The target is an MmcQ/YjbR family DNA-binding protein: MNREEFNNFCAGFPATSHVVQWGNADVWKAGGKVFAICGWADGKDAFTFKTGDIAFEVLQERSGVRPAPYLASRGMKWLQHFRDPGLTDAELKDQITLSYSLVTAGLSKRKRTELGIPEPQLDHNPNRDPGS

The starting minibinder: SSGARRLYEAFLRSFREYLRAKRAGEPVSLEDIARELVAANSSETLAAFFEEYEEEIQELDTSDFVEDDEEALEFAMLLMLLKEYAEEKARREQ

Predicted complex (target, then binder):
Amino acid sequence: MNREEFNNFCAGFPATSHVVQWGNADVWKAGGKVFAICGWADGKDAFTFKTGDIAFEVLQERSGVRPAPYLASRGMKWLQHFRDPGLTDAELKDQITLSYSLVTAGLSKRKRTELGIPEPQLDHNPNRDPGS
Amino acid sequence: SSGARRLYEAFLRSFREYLRAKRAGEPVSLEDIARELVAANSSETLAAFFEEYEEEIQELDTSDFVEDDEEALEFAMLLMLLKEYAEEKARREQ
């Protein structure tokens, strides 16, 4: 996935906004909250996104994927695909979609309704929770 | 070093002022702050700062001044910008 493909994908979510900032990074927000970033890794486009607990523990072990620098030490479960092959395009899209859902879950129900944001699907989990 | 410690204190102070200004709707840029910090310090002081304080900054509890994920991302971005500009300065001096 390249930066153009990333931006096209992020633009498809409801109630998103886009700004170029932080050293020419493409920053995507939902309801005013950042859910995905492209362009903060020297010499290569990096994709940074929020994760759930299981994805954070599993995917950080993947070559080309790391806990997002300066965030993981703060207890923030954010990952970065910083080098290919890393995540496949399908895996990146799935993780960005999950990041959008996680971030929008932090908005009030009233605000989600006002913005036209779908109800998050974060905790329905017959097979995500190790205790299932 | 005392220079690295002063830069560490200036880094934190500059970020808190960034947050105050941004929350007040004043024009402010992380890039400008990082360039000012680099301009005010020698390459030796900048290198010492990263050696001595980068890990501490990454582990620093910022909950008394950072209110949300965006501000936490901005804190990380200021450190990364500072590192990039410090390396650029060191390359130009060679």
């Amino acid at each position: 996935m390249n930066r153009e493909e990333f931006n096209n994908f992020c633009a498809g979510f409801p109630a998103t906004s886009h700004v170029v900032q932080w050293g020419n990074a493409d920053v995507w927000k939902a309801g005013g909250k950042v859910f995905a970033i492209c362009g903060w890794a020297d010499g290569k486009d990096a994709f940074t996104f929020k994760t759930g607990d299981i994805a954070f523990e599993v995917l950080q072990e993947r070559s080309g994927v790391r806990p997002a620098p300066y965030l993981a030490s703060r207890g923030m479960k954010w990952l970065q695909h910083f080098r290919d092959p890393g995540l496949t395009d399908a895996e990146l899209k799935d993780q960005i979609t999950l990041s959008y859902s996680l971030v929008t879950a932090g908005l009030s129900k009233r605000k989600r309704t006002e913005l036209g944001i779908p109800e998050p699907q974060l905790d329905h989990n017959p097979n995500r929770d190790p205790g299932s | 070093s005392s220079g690295a410690r002063r830069l560490y204190e200036a880094f934190l102070r500059s970020f808190r002022e960034y947050l105050r200004a941004k929350r007040a709707g004043e024009p402010v840029s992380l890039e400008d702050i990082a360039r000012e910090l680099v301009a005010a310090n020698s390459s030796e002081t900048l290198a010492a700062f990263f050696e001595e304080y980068e890990e501490e900054i990454q582990e620093l509890d910022t909950s008394d001044f950072v209110e949300d994920d965006e501000e936490a991302l901005e804190f990380a971005m200021l450190l990364m910008l500072l590192k990039e500009y410090a390396e650029e300065k060191a390359r130009r001096e060679q």

Every structure and outcome here is computed, and nothing is measured.

The first step is A76G in the binder's helix 4, where Ala76 rests against the target's Tyr70. Relative to the parent, meaning the best design so far, it seems to leave predicted complex formation about the same. Gly76 only grazes the target's Trp40 and Tyr70, which suggests the methyl group adds little here. The parent changes only when a step improves on it, so alanine stays.

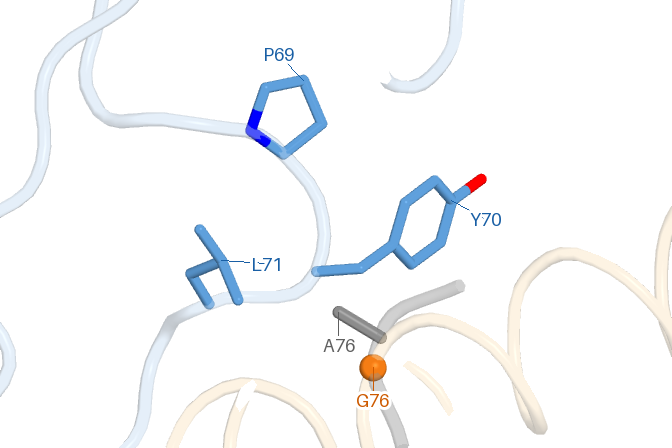
A76G, with the old side chain in gray, the new residue in orange and the target's Pro69, Tyr70 and Leu71 in blue. The close-ups each come from a single predicted structure, whose polar contacts are dashed; the description keeps to bonds found in a majority of the models.

E70K reverses a charge in helix 4, where Glu70 touches the target's Trp22 and forms a salt bridge with its Lys29. For this variant, predicted binding strength shrinks sharply. The binder cannot be placed reliably, so its new contacts are unknown, but repulsion between the two lysines is a plausible cause.

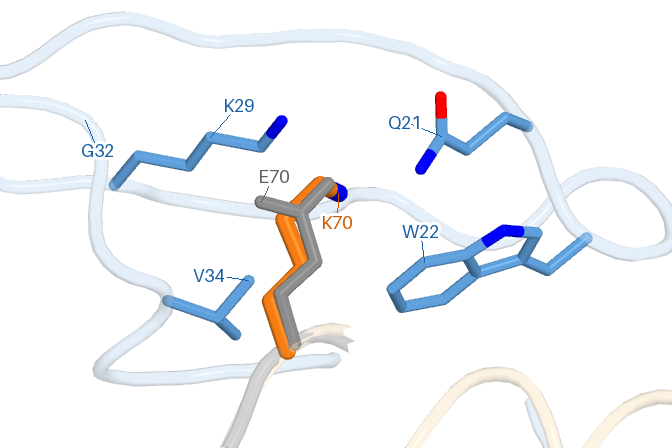
E70K laid onto the parent's pose, near the target's Trp22, Lys29 and Val34.

L60Q alters a binder loop, where Leu60 just brushes the target's Arg74. When it is introduced, modelled binding is essentially unchanged. Gln60 makes the same faint contact, so a hydrophobic side chain seems unnecessary here.

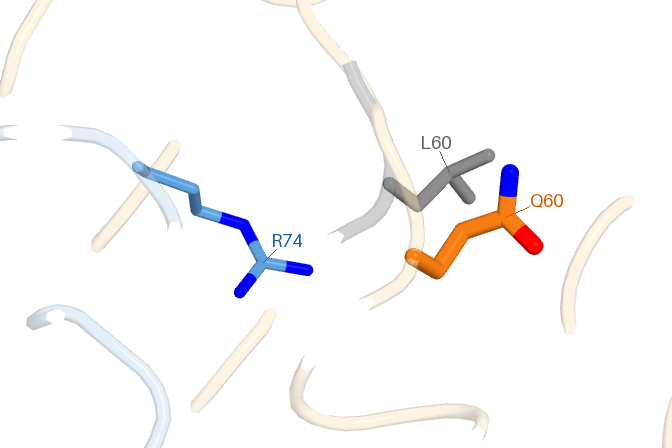
L60Q beside the target's Arg74.

L60M replaces the same lightly engaged leucine with a more flexible side chain. Swap it in and the binder is expected to bind much like the parent. Met60 hydrogen-bonds to the target's Arg74 through its backbone, with no evident benefit.

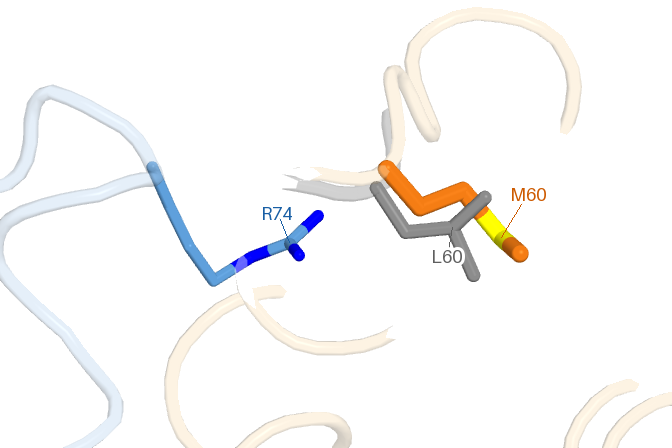
L60M beside the target's Arg74.

E31H sits in helix 2, where Glu31 skims the target's Gln21, Trp22 and Gly23. Predicted affinity comes out about level. His31 only grazes the target's Gln21 and Trp22, apparently trading one loose contact for another.

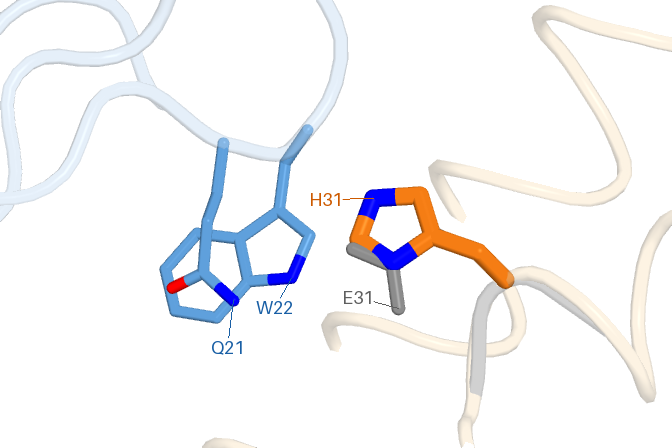
E31H with the parent laid onto the new pose, near the target's Gln21 and Trp22.

E31D shortens that loosely placed glutamate by one carbon and keeps its charge. Predicted binding after this substitution is far better than the parent's. Asp31 lies against the target's Trp22 and hydrogen-bonds to the backbone of Trp22 and Gly23, while the binder's Glu70 gains a hydrogen bond to the target's backbone at Val34. The shorter side chain probably holds its carboxylate at a better distance from the target's loop. E31D is carried forward.

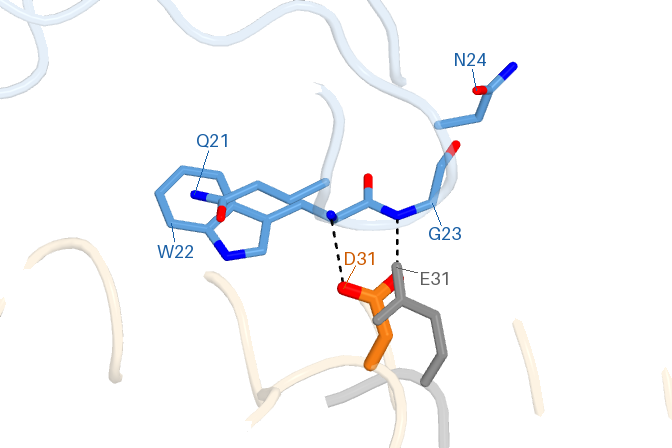
E31D with the target's Gln21, Trp22, Gly23 and Asn24.

Q58R adds a positive charge to helix 3, where Gln58 leans on the target's Tyr70 and uses its backbone to hydrogen-bond to Ser73 and Arg74. Relative to the new parent, it seems to disfavor complex formation in the model. Arg58 keeps all those contacts, so they do not explain the loss, though repulsion from the target's Arg74 might.

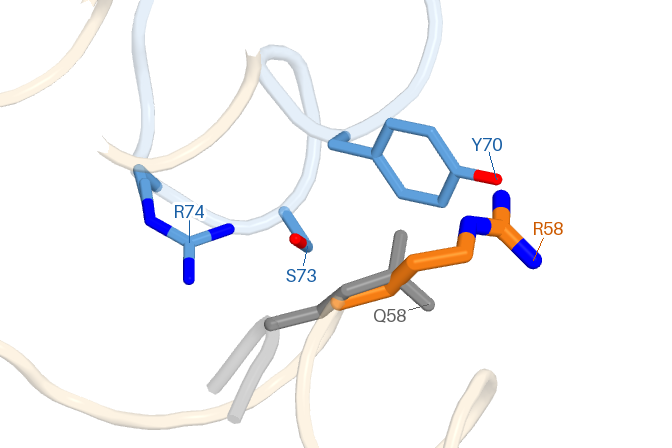
Q58R with the target's Tyr70, Ser73 and Arg74.

L81Y puts an aromatic ring in helix 4, where Leu81 meets the target's Trp22. The computed strength of binding drops. Tyr81 hardly reaches the target's Trp22 and Gly23, and the binder's Leu30 and Asp31 lose their hold on that tryptophan. The larger ring may disturb how helix 2 sits against the target.

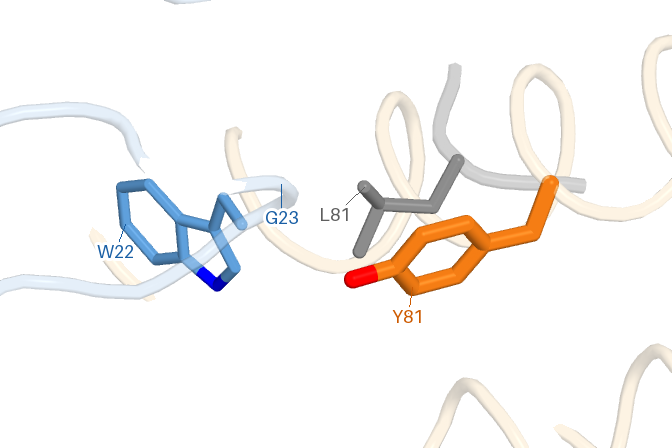
L81Y with the target's Trp22 and Gly23.

D69L removes a charge from helix 4, where Asp69 forms a salt bridge with the target's Lys50. When it enters the parent, predicted binding is greatly weakened. Leu69 touches the target's Val34, Leu71, Met76 and Trp78, but the pose shifts and the binder's Asp31 loses its hydrogen bonds. The new hydrophobic contacts apparently cannot repay the lost polar ones.

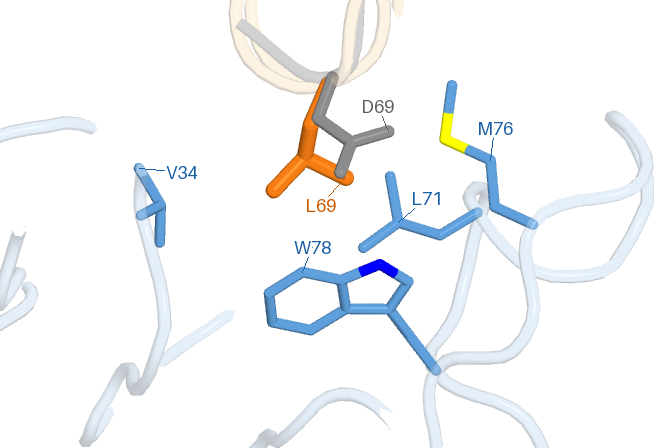
D69L with the parent laid onto the new pose, near the target's Val34, Leu71, Met76 and Trp78.

Q58E puts an acid in place of the helix 3 glutamine that contacts the target's Tyr70, Ser73 and Arg74. With it, the design is predicted to bind about as well as the parent. Glu58 preserves the packing and the backbone hydrogen bonds. Set beside Q58R, this suggests the site tolerates negative charge better than a long, positive side chain.

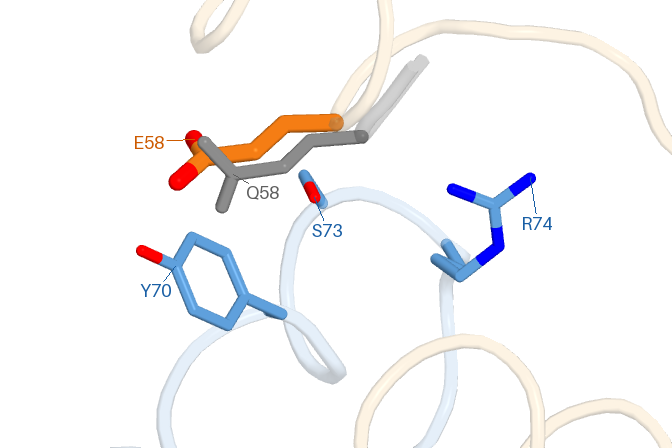
Q58E with the target's Tyr70, Ser73 and Arg74.

L73M changes a helix 4 leucine nestled among the target's Trp22, Val34 and Trp78. The result is a loss of predicted affinity. Met73 keeps those partners and also reaches the target's Ile37, Trp40, Leu71 and Met76, yet the binder's Asp31 and Glu54 lose some of their contacts. The longer side chain may gain its reach at the expense of the fit elsewhere.

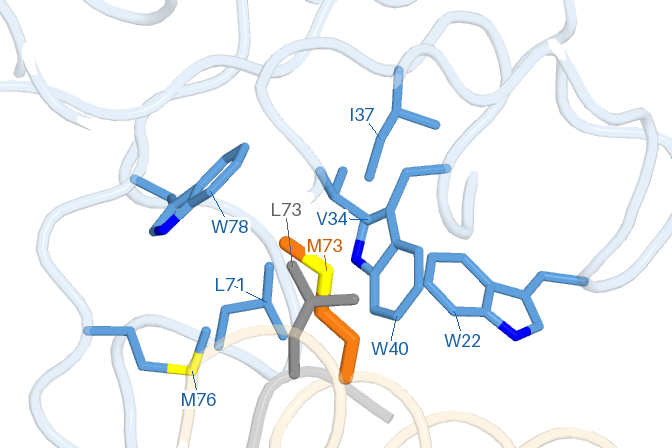
L73M among the target's Trp22, Val34, Ile37, Trp40, Leu71, Met76 and Trp78.

M77P places proline in helix 4, where Met77 lies against the target's Trp22 and Trp40. Modelled binding afterward is worse than the parent's. Pro77 still touches both rings, but the binder shifts and its Leu30 and Asp31 lose contact with the target's Trp22. Proline lacks the amide hydrogen that a helix uses for bonding, so it probably distorts this one.

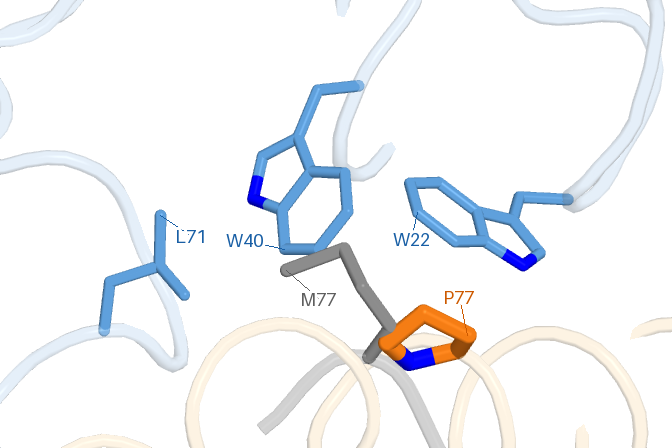
M77P with the target's Trp22, Trp40 and Leu71.

F75I replaces the helix 4 phenylalanine that rests on the target's Arg74. Compared with the parent, it is predicted to strongly disfavor complex formation. Ile75 still contacts the arginine, while the binder's Glu54 and Glu70 lose packing contacts. An aromatic face can attract arginine's positive charge, and isoleucine's lack of one may explain the drop.

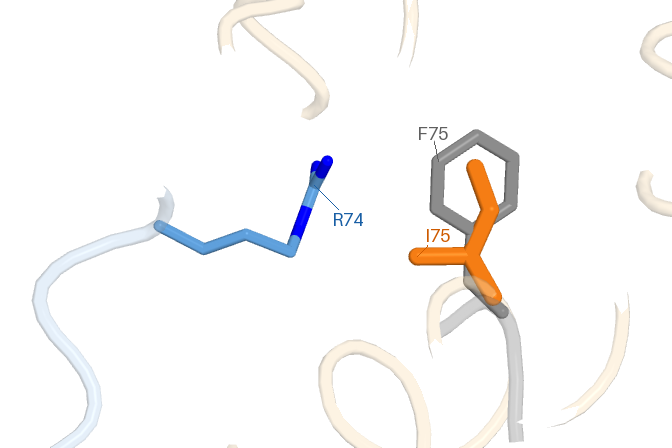
F75I beside the target's Arg74.

D69F puts a ring in place of the helix 4 aspartate paired with the target's Lys50. Expected binding strength falls steeply. Phe69 settles against the target's Met76 and Trp78, and the salt bridge is gone. Two different hydrophobic residues now give the same result, which points to the missing charge as the cause.

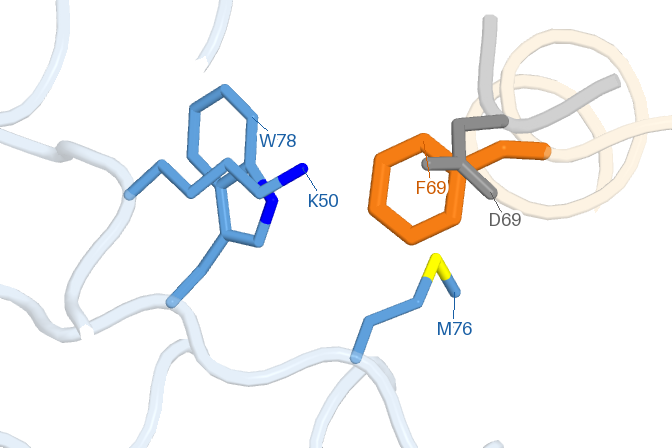
D69F with the target's Lys50, Met76 and Trp78.

L73I moves the branch point of the helix 4 side chain that touches the target's Trp22, Val34 and Trp78. Introducing it weakens computed binding. Ile73 trades the target's Val34 for Trp40 and Leu71, and the binder's Leu30 and Asp31 let go of the target's Trp22. As with methionine, a different shape here seems to unsettle helix 2.

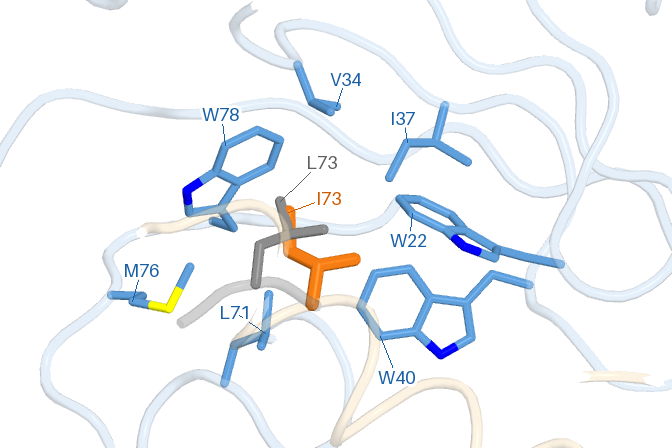
L73I among the target's Trp22, Val34, Trp40, Leu71 and Trp78.

L30F enlarges a helix 2 leucine that sits against the target's Trp22. Swap it in and the binder ends up close to the parent in predicted binding. Phe30 keeps the tryptophan contact, and gains and losses elsewhere in the interface may cancel out.

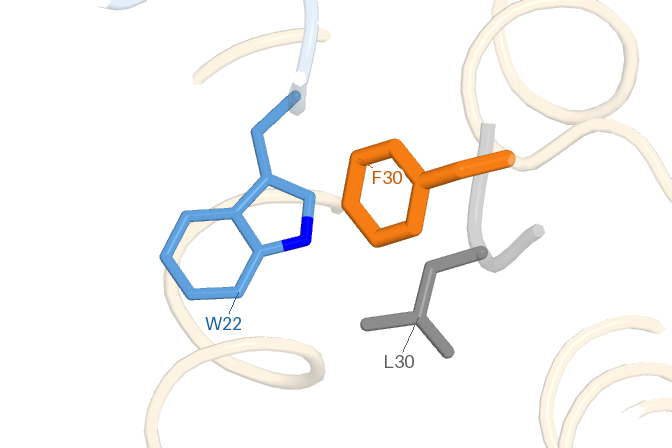
L30F beside the target's Trp22.

A76G now meets a parent carrying Asp31, in which Ala76 of helix 4 touches the target's Tyr70 and Leu71. The variant shows a gain in predicted affinity. Gly76 only skims the target's Tyr70, Leu71 and Arg74, while the binder's Leu73 picks up a contact with Leu71. Removing the methyl may let the helix settle more comfortably. Since the same substitution is neutral in the starting design, the benefit appears to depend on Asp31. A76G is carried forward.

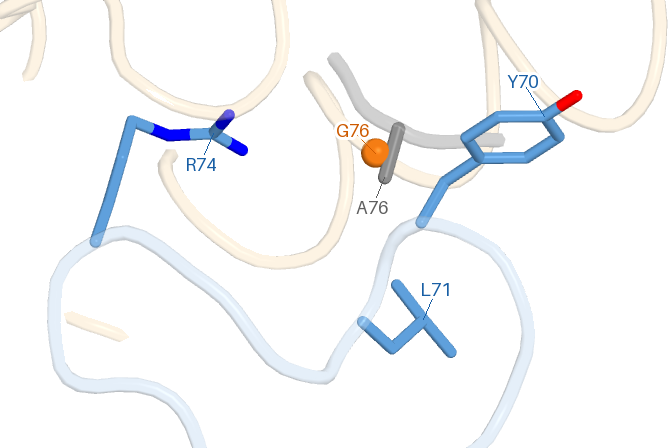
A76G with the target's Tyr70, Leu71 and Arg74.

M77V shortens the neighboring helix 4 residue, which in this parent contacts the target's Trp22 and Leu71. Predicted binding after the substitution is better than the parent's. Val77 sits against the target's Trp22 and Trp40. A compact hydrophobic group probably suits these rings, and unlike proline, valine preserves the helix's backbone hydrogen bonding. M77V is kept.

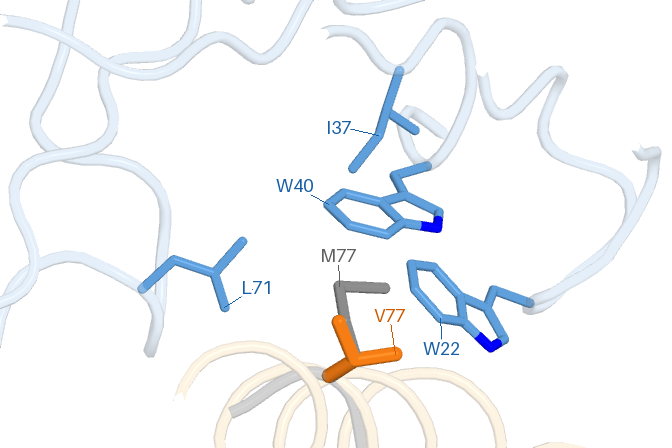
M77V with the target's Trp22, Ile37, Trp40 and Leu71.

The best design overall combines E31D, A76G and M77V. Its interface is modelled with confidence, and it is predicted to bind far better than the start.

Its sequence: SSGARRLYEAFLRSFREYLRAKRAGEPVSLDDIARELVAANSSETLAAFFEEYEEEIQELDTSDFVEDDEEALEFGVLLMLLKEYAEEKARREQ

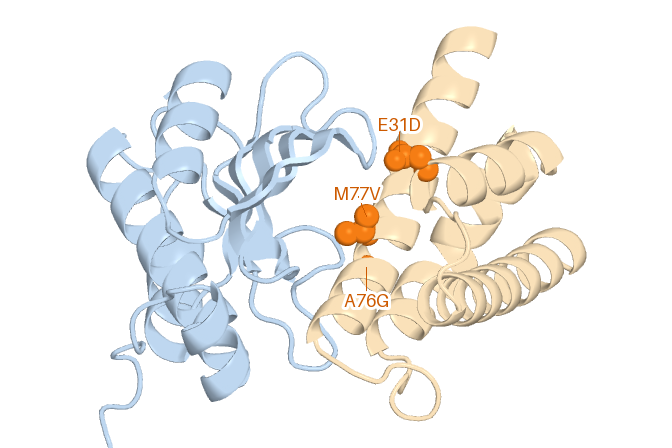
The final complex, with the target in pale blue, the binder in pale orange and the side chains that differ from the start as orange spheres.

Against this target, the predictions favor a binder with a closely fitted hydrophobic face on helix 4. Leu73 meets the target's Val34, Leu71 and Trp78, and does better than methionine or isoleucine. The binder's compact Val77, with Met80 and Leu81, covers the target's Trp22 and Trp40, and glycine helps at position 76 once Asp31 is present. Position 75 favors an aromatic ring against the target's Arg74.

Polar contacts surround that face. The binder does best with a short acid at 31 for the backbone of the target's Trp22 and Gly23, an acid at 69 for the target's Lys50, and glutamate at 70 beside the target's Lys33 and Val34. In the final model, the binder's Glu54 and Lys83 also hydrogen-bond to the target's Tyr70, and its Arg91 pairs with the target's Asp42, though no step tests these. Binder positions 30 and 60 tolerate the substitutions tried.

The predictions argue against positive charge at binder positions 58 and 70, hydrophobic residues at 69, proline at 77 and tyrosine at 81. They also give no reward for extra hydrophobic contacts that come at the cost of Asp69's salt bridge or Asp31's hydrogen bonds.